Interviewer: The target is a 2Fe-2S ferredoxin, with the sequence: MPKITVLPHTTLCPEGAVIDNAPEGKTVLDVLLDHDIEVDHACEKSCACTTCHVIIRKGFDSLEEPTELEEDLLDQAWGLEADSRLSCQAVVAGEDLIVEIPKYTINHAREEH

The starting minibinder is: PPHHSRYLSNEQLRAMIVRIFETIRLVKQRRMSLEEAREIRRELQRLADEYGYTGAEGRRLDKQVKRQLERLQRIIEAAAQ

Folding the sequences together gives this model.
């Protein structure tokens, strides 16, 4: 099973976390939530907001490419980087991941959808 | 020698990707003219075509640059209709 390493985040996991057995086929968001790392997900994982935004520091190439819908939402994310994904859409595959949770997010759920 | 080719660093490739994302956002918000967006797309496309990359990470970033340039072109075309 792949390992997910979560980098330190001031409020969600101040010392970071290591998840030794992330099941393939689960979303990155679901794995983090299952381990009490409460990443925001204002649109209930429906790919309609950017609150579940994470940055994949290692293992980015093991993930399926984002859909055009995910990319359209990512364009509006605070702190967007080349390795940004929506964790509700990023499905754990065969390689280990290093995940960073941004310090801030912009909640766009109030926008027309 | 193998280092005579012009190459973009991984940091430069990442900066190009971010620049494309920002351009797309500004076009969608109607805060950048389509002519300026076309100029940005053309210049970044030229760099991507003329410069190489190094290593597996560079190959991934180069692929992402090219995909995002295609996406920007489609967004410009849609906005022009």
């Amino acid at each position: 099973m792949p390992k997910i390493t979560v980098l330190p985040h001031t409020t969600l996991c101040p010392e970071g976390a290591v998840i030794d057995n992330a099941p393939e086929g689960k979303t990155v968001l679901d794995v983090l939530l299952d381990h009490d790392i409460e990443v925001d997900h204002a649109c209930e994982k429906s790919c309609a907001c950017t609150t579940c935004h994470v940055i994949i520091r290692k293992g980015f190439d093991s993930l399926e490419e984002p859909t055009e819908l995910e990319e359209d939402l990512l364009d509006q994310a605070w702190g967007l980087e080349a390795d940004s994904r929506l964790s509700c859409q990023a499905v754990v595959a065969g390689e280990d991941l290093i995940v960073e949770i941004p310090k801030y997010t912009i909640n766009h759920a109030r926008e027309e959808h | 020698p193998p280092h005579h080719s012009r190459y973009l660093s991984n940091e430069q490739l990442r900066a190009m990707i971010v620049r494309i994302f920002e351009t797309i956002r500004l076009v969608k918000q109607r805060r950048m003219s389509l002519e300026e967006a076309r100029e940005i797309r053309r210049e970044l496309q030229r760099l991507a075509d003329e410069y190489g990359y190094t290593g597996a990470e560079g190959r991934r970033l180069d692929k992402q640059v090219k995909r995002q340039l295609e996406r920007l072109q489609r967004i410009i075309e849609a906005a022009a209709q």

Designer: All structures and binding effects here are computed estimates, and none has been checked by experiment.

Interviewer: What do the binder replacements Q68N and R71N do?

Designer: They bring a large predicted loss. In the starting design, binder Gln68 hydrogen-bonds to target Glu71, and binder Arg71 forms salt bridges with target Glu71, Asp72 and Asp75. The mutant cannot be placed reliably on the target. Short, neutral asparagines probably serve this acidic cluster poorly, and the start remains the baseline.

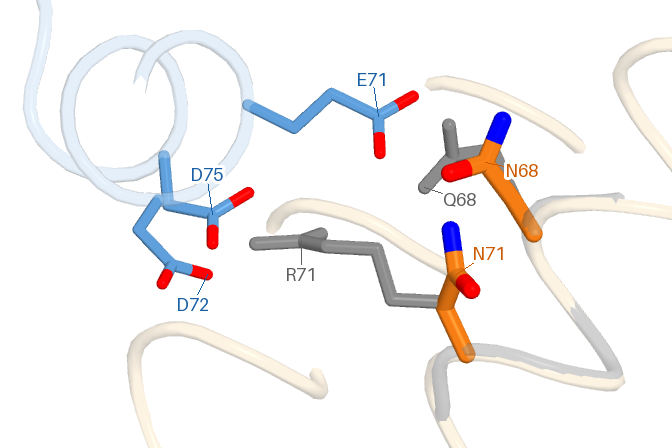
Q68N and R71N are overlaid on the earlier pose, with old side chains gray, new ones orange, and target Glu71, Asp72 and Asp75 blue. Throughout, dashed lines are the polar contacts of just the one model drawn; the text goes by what most predictions agree on, which may be fewer bonds.

Interviewer: How about F21R with R60S?

Designer: Predicted binding is improved, and this becomes the baseline. Binder Phe21 only rests against target Leu80. Arginine keeps that contact, adds target Leu74, pairs with target Glu71 and Asp75, and hydrogen-bonds to the Glu71 backbone. Its hydrocarbon stem and charged tip seem suited to leucines bordered by acids. Binder Ser60 trades a salt bridge to target Asp61 for a hydrogen bond. Either replacement could contribute.

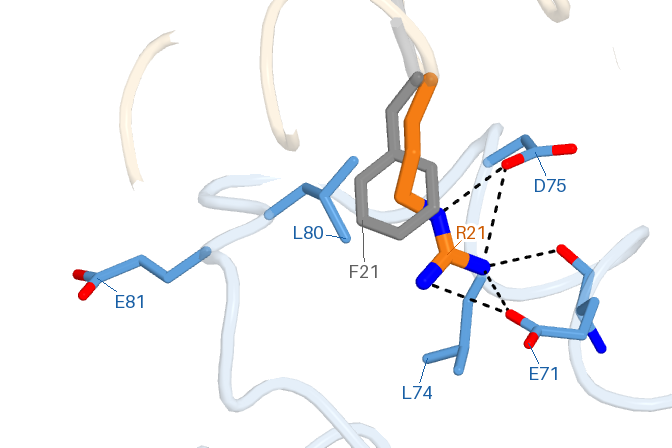
F21R is shown with target Glu71, Leu74, Asp75, Leu80 and Glu81.

Interviewer: What happens with R21F and K63E?

Designer: Predicted binding is sharply reduced, with no dependable bound arrangement. Phenylalanine cannot make binder Arg21's salt bridges. Binder Lys63 has no stable contact in the baseline, but reversing its charge near an acidic surface may add repulsion.

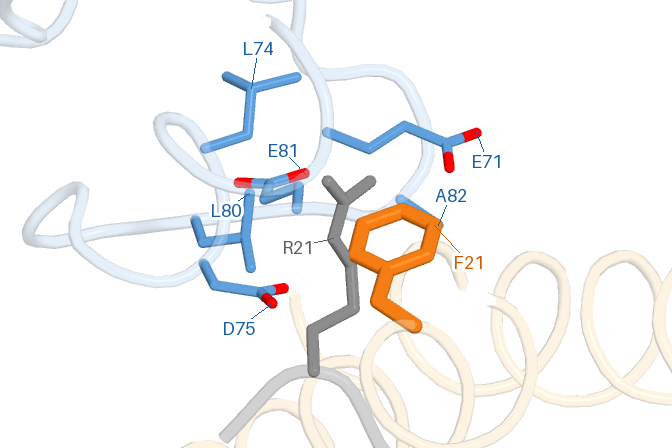
R21F appears beside target Glu71, Leu74, Asp75 and Leu80.

Interviewer: And Q64V together with Q68Y?

Designer: That pair is computed to be strongly unfavorable. In the baseline, binder Gln64 lies against target Phe60, while binder Gln68 just grazes target Glu71. The mutant's placement is uncertain, so I can only suggest that a branched valine or a bulky ring fits worse than flexible, polar glutamine.

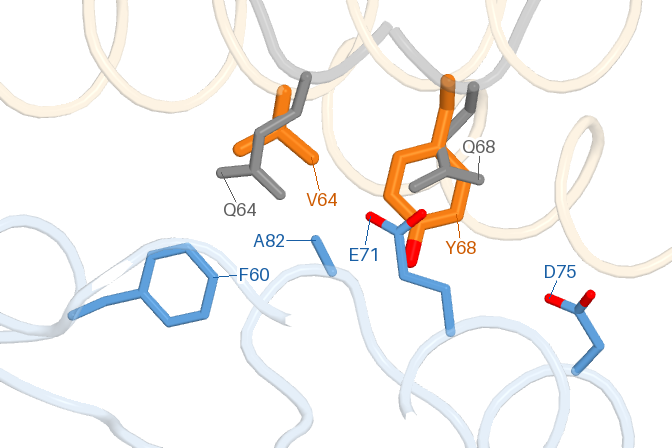
Q64V and Q68Y are drawn with target Phe60, Glu71, Asp75 and Ala82.

Interviewer: How does the mutant with V18H and R71Y fare?

Designer: It shows a large predicted loss and settles into no convincing pose. Binder Val18 normally contacts target Glu81, and binder Arg71 pairs with target Glu68, Asp72 and Asp75. Tyrosine lacks the charge for those pairings, and histidine may be too large for valine's place.

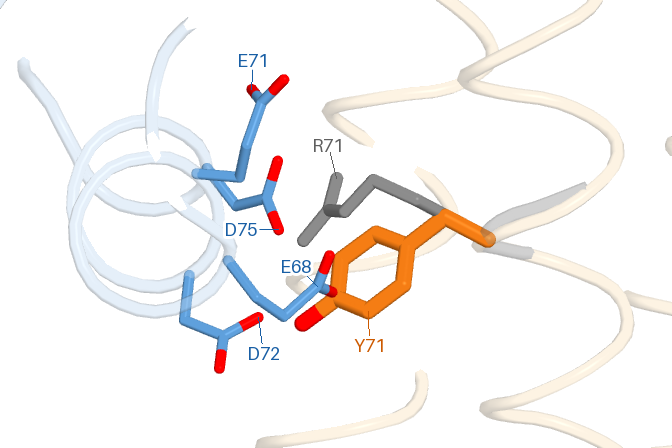
R71Y is superimposed on the earlier pose near target Glu68, Glu71, Asp72 and Asp75.

Interviewer: What about R14V and I24H, both in the binder's first helix?

Designer: Predicted binding is greatly reduced. Binder His24 gains packing and a hydrogen bond with target Asp75, which isoleucine hardly reaches. However, binder Val14 gives up arginine's salt bridge to target Asp83 and most of its contact with target Ala82. That may outweigh the new bond.

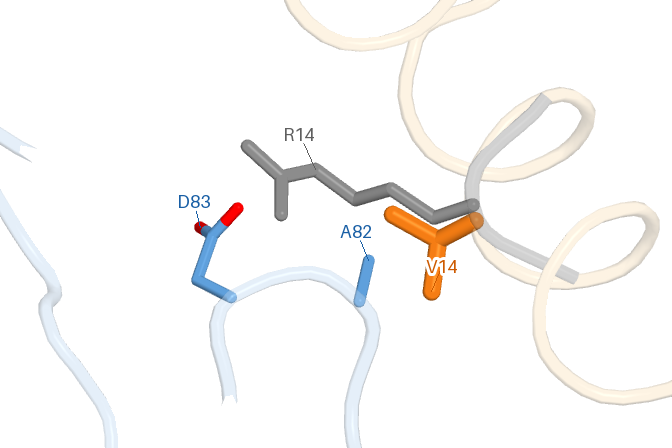
R14V is shown next to target Ala82 and Asp83.

Interviewer: What comes of I17L with V18E?

Designer: The predicted loss is large. Binder Leu17 meets target Ala82 as isoleucine does, but binder Glu18 loses valine's contact with target Glu81, plausibly through charge repulsion. Binder Arg14 also lets go of target Ala82 and Asp83, and binder Arg21 loses its backbone hydrogen bond to target Glu71.

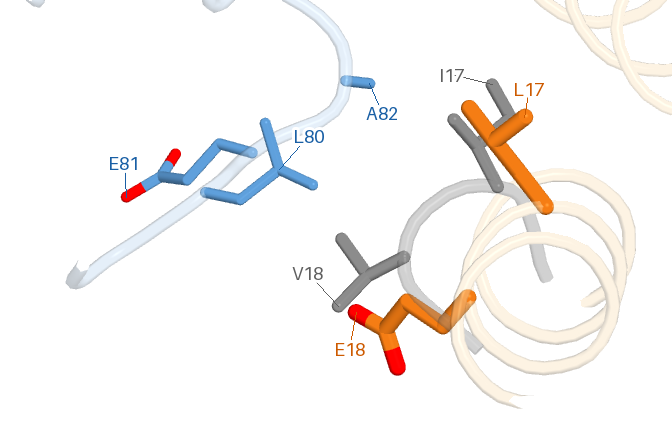
I17L and V18E appear with target Leu80, Glu81 and Ala82.

Interviewer: Suppose the replacements are R21K and R67M.

Designer: They are computed to be highly unfavorable, leaving no trustworthy pose. Methionine cannot reproduce binder Arg67's salt bridges to target Glu65 and Glu71. Lysine keeps the charge at binder position 21, but lacks the broad guanidinium group that engages target Glu71 and Asp75 together. Both may matter.

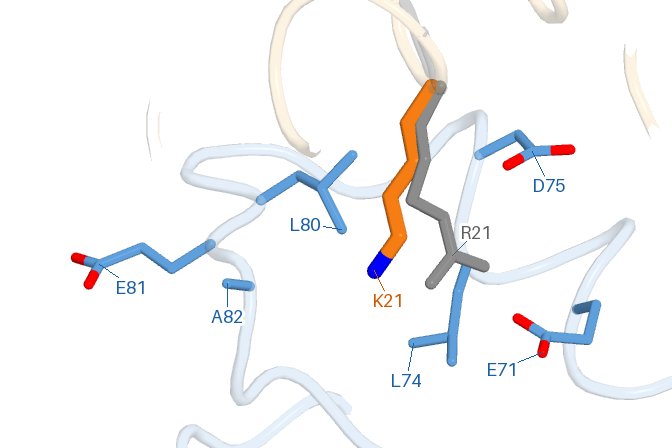
R21K is laid onto the earlier pose beside target Glu71, Leu74, Asp75 and Leu80.

Interviewer: And if R21K comes with I24E?

Designer: Predicted binding is again much reduced, and the mutant's position is unresolved. Besides losing arginine's reach at binder position 21, it puts an acid where binder Ile24 brushes target Asp75. Repulsion is plausible, though neither mutant isolates the lysine's effect.

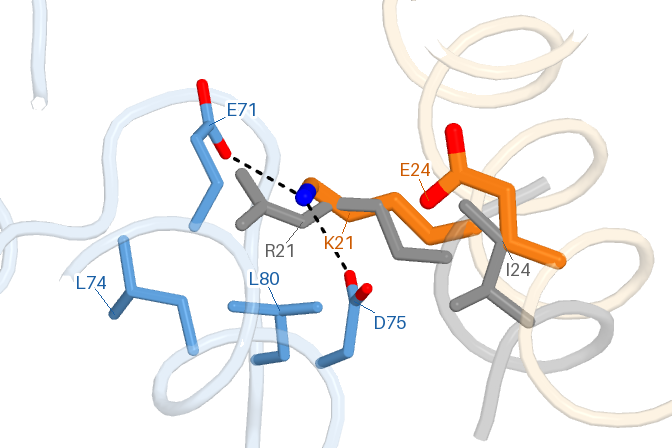
R21K and I24E are drawn with target Glu71, Leu74, Asp75 and Leu80.

Interviewer: What does E22I do alone?

Designer: It gives a predicted gain and joins F21R and R60S in the baseline. Neither side chain at binder position 22 steadily touches the target, so direct contact doesn't explain this. Nearby, binder Arg25 gains a hydrogen bond to the backbone of target Asp75, and binder Gln29 gains one to target Gln76. Removing a negative charge may help against so acidic a partner.

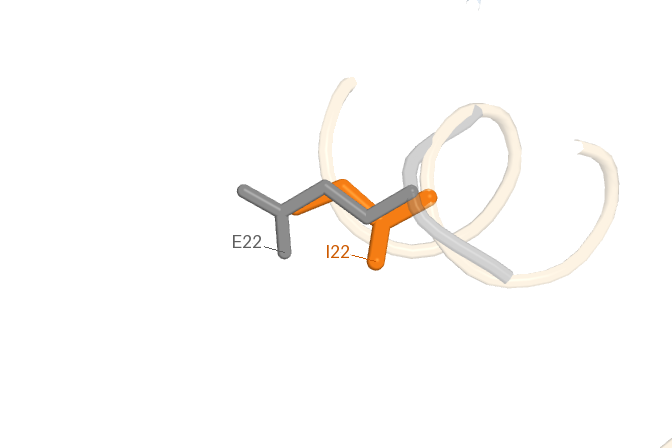
E22I is shown with no target residue near enough to draw.

Interviewer: How does R21Y compare with that baseline?

Designer: It produces a large predicted loss. Tyrosine sits against target Leu74, Asp75 and Leu80 and hydrogen-bonds to target Glu71, but arginine's salt bridges are gone. Binder Arg71 and Arg74 also lose their pairing with target Glu68. This single replacement suggests that extra packing cannot substitute for arginine's charged tip.

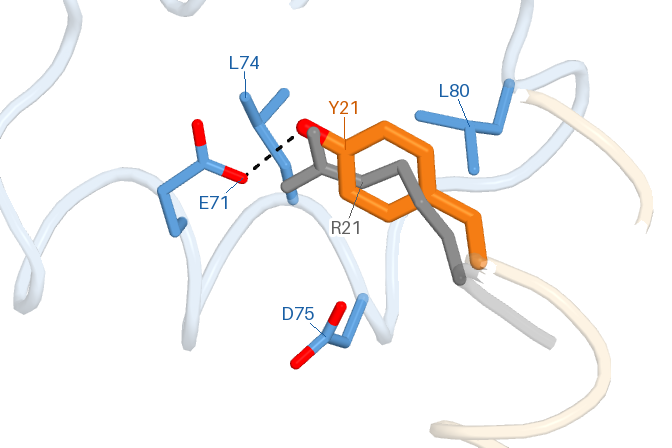
R21Y appears among target Glu71, Leu74, Asp75 and Leu80.

Interviewer: What if R21Y is combined with Q64H?

Designer: Predicted binding is reduced by a wide margin. Binder Tyr21 retains only the contact with target Leu80, while binder His64 leans on target Phe60 just as glutamine does. Histidine apparently offers nothing to offset arginine's missing polar contacts.

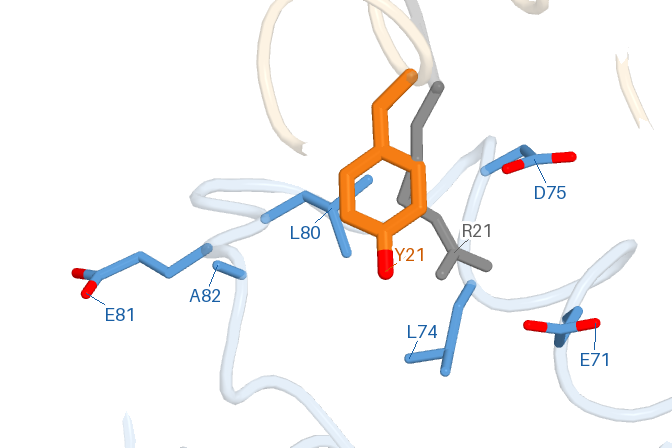
R21Y is pictured with target Glu71, Leu74, Asp75, Leu80, Glu81 and Ala82.

Interviewer: What is the effect of V18N?

Designer: It is computed to be very unfavorable. Binder Val18 nestles against target Glu81, whereas asparagine only skims target Leu80, Glu81 and Ala82. The bond between binder Gln29 and target Gln76 also disappears. A compact nonpolar side chain seems to suit this target loop, consistent with the histidine and glutamate mutants.

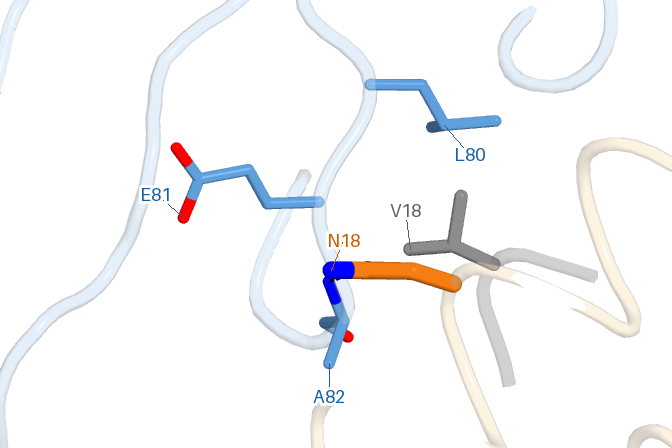
V18N is shown by target Leu80, Glu81 and Ala82.

Interviewer: Where does R21Y with K28R land?

Designer: It is a large predicted loss. Binder Arg28 pairs with target Asp72 and Asp75, where the baseline's lysine pairs only with Asp72. Binder Tyr21 contacts the target's leucines and hydrogen-bonds to its Glu71, but forms no salt bridges. An added bridge farther along the helix does not appear to compensate.

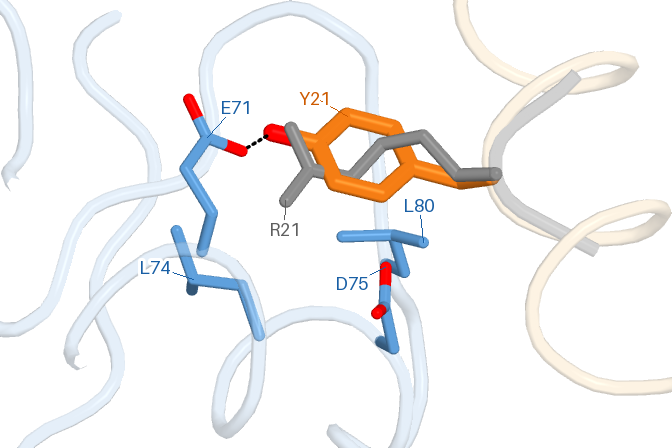
R21Y is displayed alongside target Glu71, Leu74, Asp75 and Leu80.

Interviewer: How about Q64R and R67K, in the binder's third helix?

Designer: Predicted binding is improved, and both enter the baseline. Binder Arg64 keeps glutamine's contact with target Phe60, adding a salt bridge to target Asp83 and a hydrogen bond to the backbone of target Ala82. Binder Lys67 preserves the bridges to target Glu65 and Glu71, though it loses packing on Glu65 and a backbone bond to target Pro66. Arg64's reach is a plausible explanation, but neither replacement is seen alone.

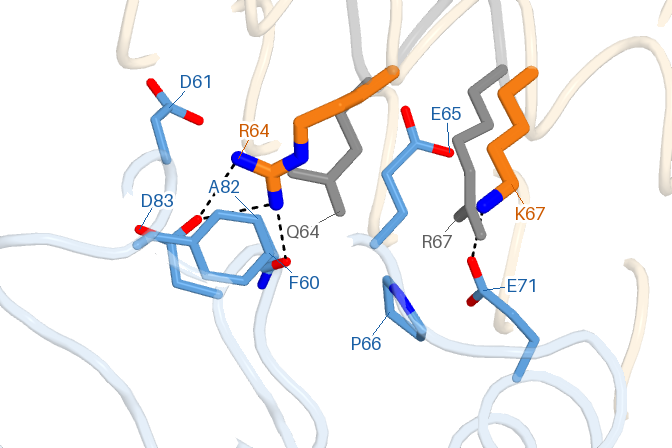
Q64R and R67K are drawn with target Phe60, Glu65, Pro66, Glu71, Ala82 and Asp83.

Interviewer: And I17Y with R71Y?

Designer: This mutant is computed to be far less favorable. Binder Tyr17 still touches target Ala82. Binder Tyr71 rests on target Glu68 and Asp72 and hydrogen-bonds to the latter, but forfeits arginine's bridges to target Asp72 and Asp75. Binder Arg21 shifts toward target Asp72, losing its bridge to Glu71 and its contact with Leu80. Lost charge and added bulk may both be responsible.

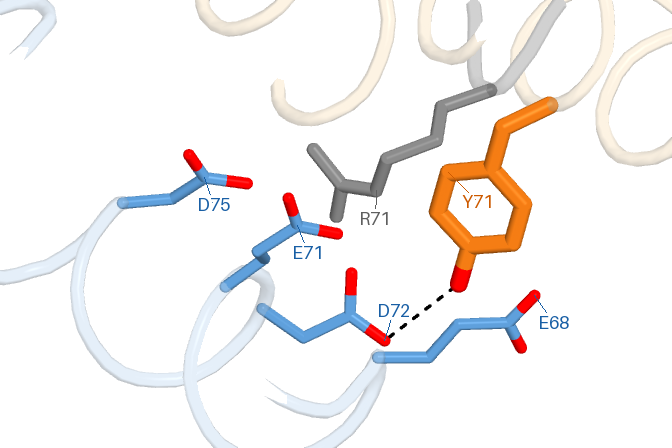
R71Y is shown near target Glu68, Glu71, Asp72 and Asp75.

Interviewer: Which design is best overall?

Designer: The one carrying F21R, E22I, R60S, Q64R and R67K, with a large predicted gain over the start and a confidently modeled interface. Its sequence is: PPHHSRYLSNEQLRAMIVRIRITIRLVKQRRMSLEEAREIRRELQRLADEYGYTGAEGRSLDKRVKKQLERLQRIIEAAAQ

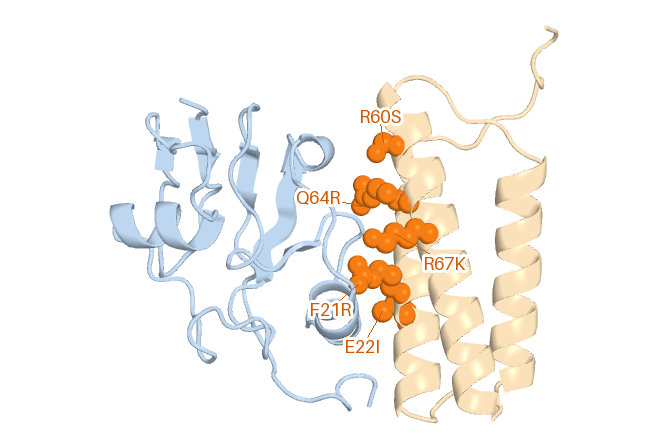
The final complex has the target in pale blue and the binder in pale orange, with side chains that differ from the start as orange spheres.

Interviewer: So what does this target want from a binder?

Designer: The predictions favor long, positive side chains from the binder's first and third helices meeting the target's acids. The clearest case is binder Arg21, which spans target Glu71, Asp75 and Leu80. Binder Lys28 and Arg71 pair with target Asp72 and Asp75, binder Lys67 with target Glu65 and Glu71, and binder Arg14 and Arg64 with target Asp83, although the evidence for these comes from paired replacements. Against the target's Glu81 and Ala82, the models favor modest nonpolar side chains, as in binder Ile17 and Val18.

They disfavor aromatic rings in place of binder Arg21, polar residues at position 18, and mutants that remove the charge at 14, 67 or 71. Every mutant adding an acid has reduced predicted binding, while replacing binder Glu22 with isoleucine is computed to help even without a steady contact.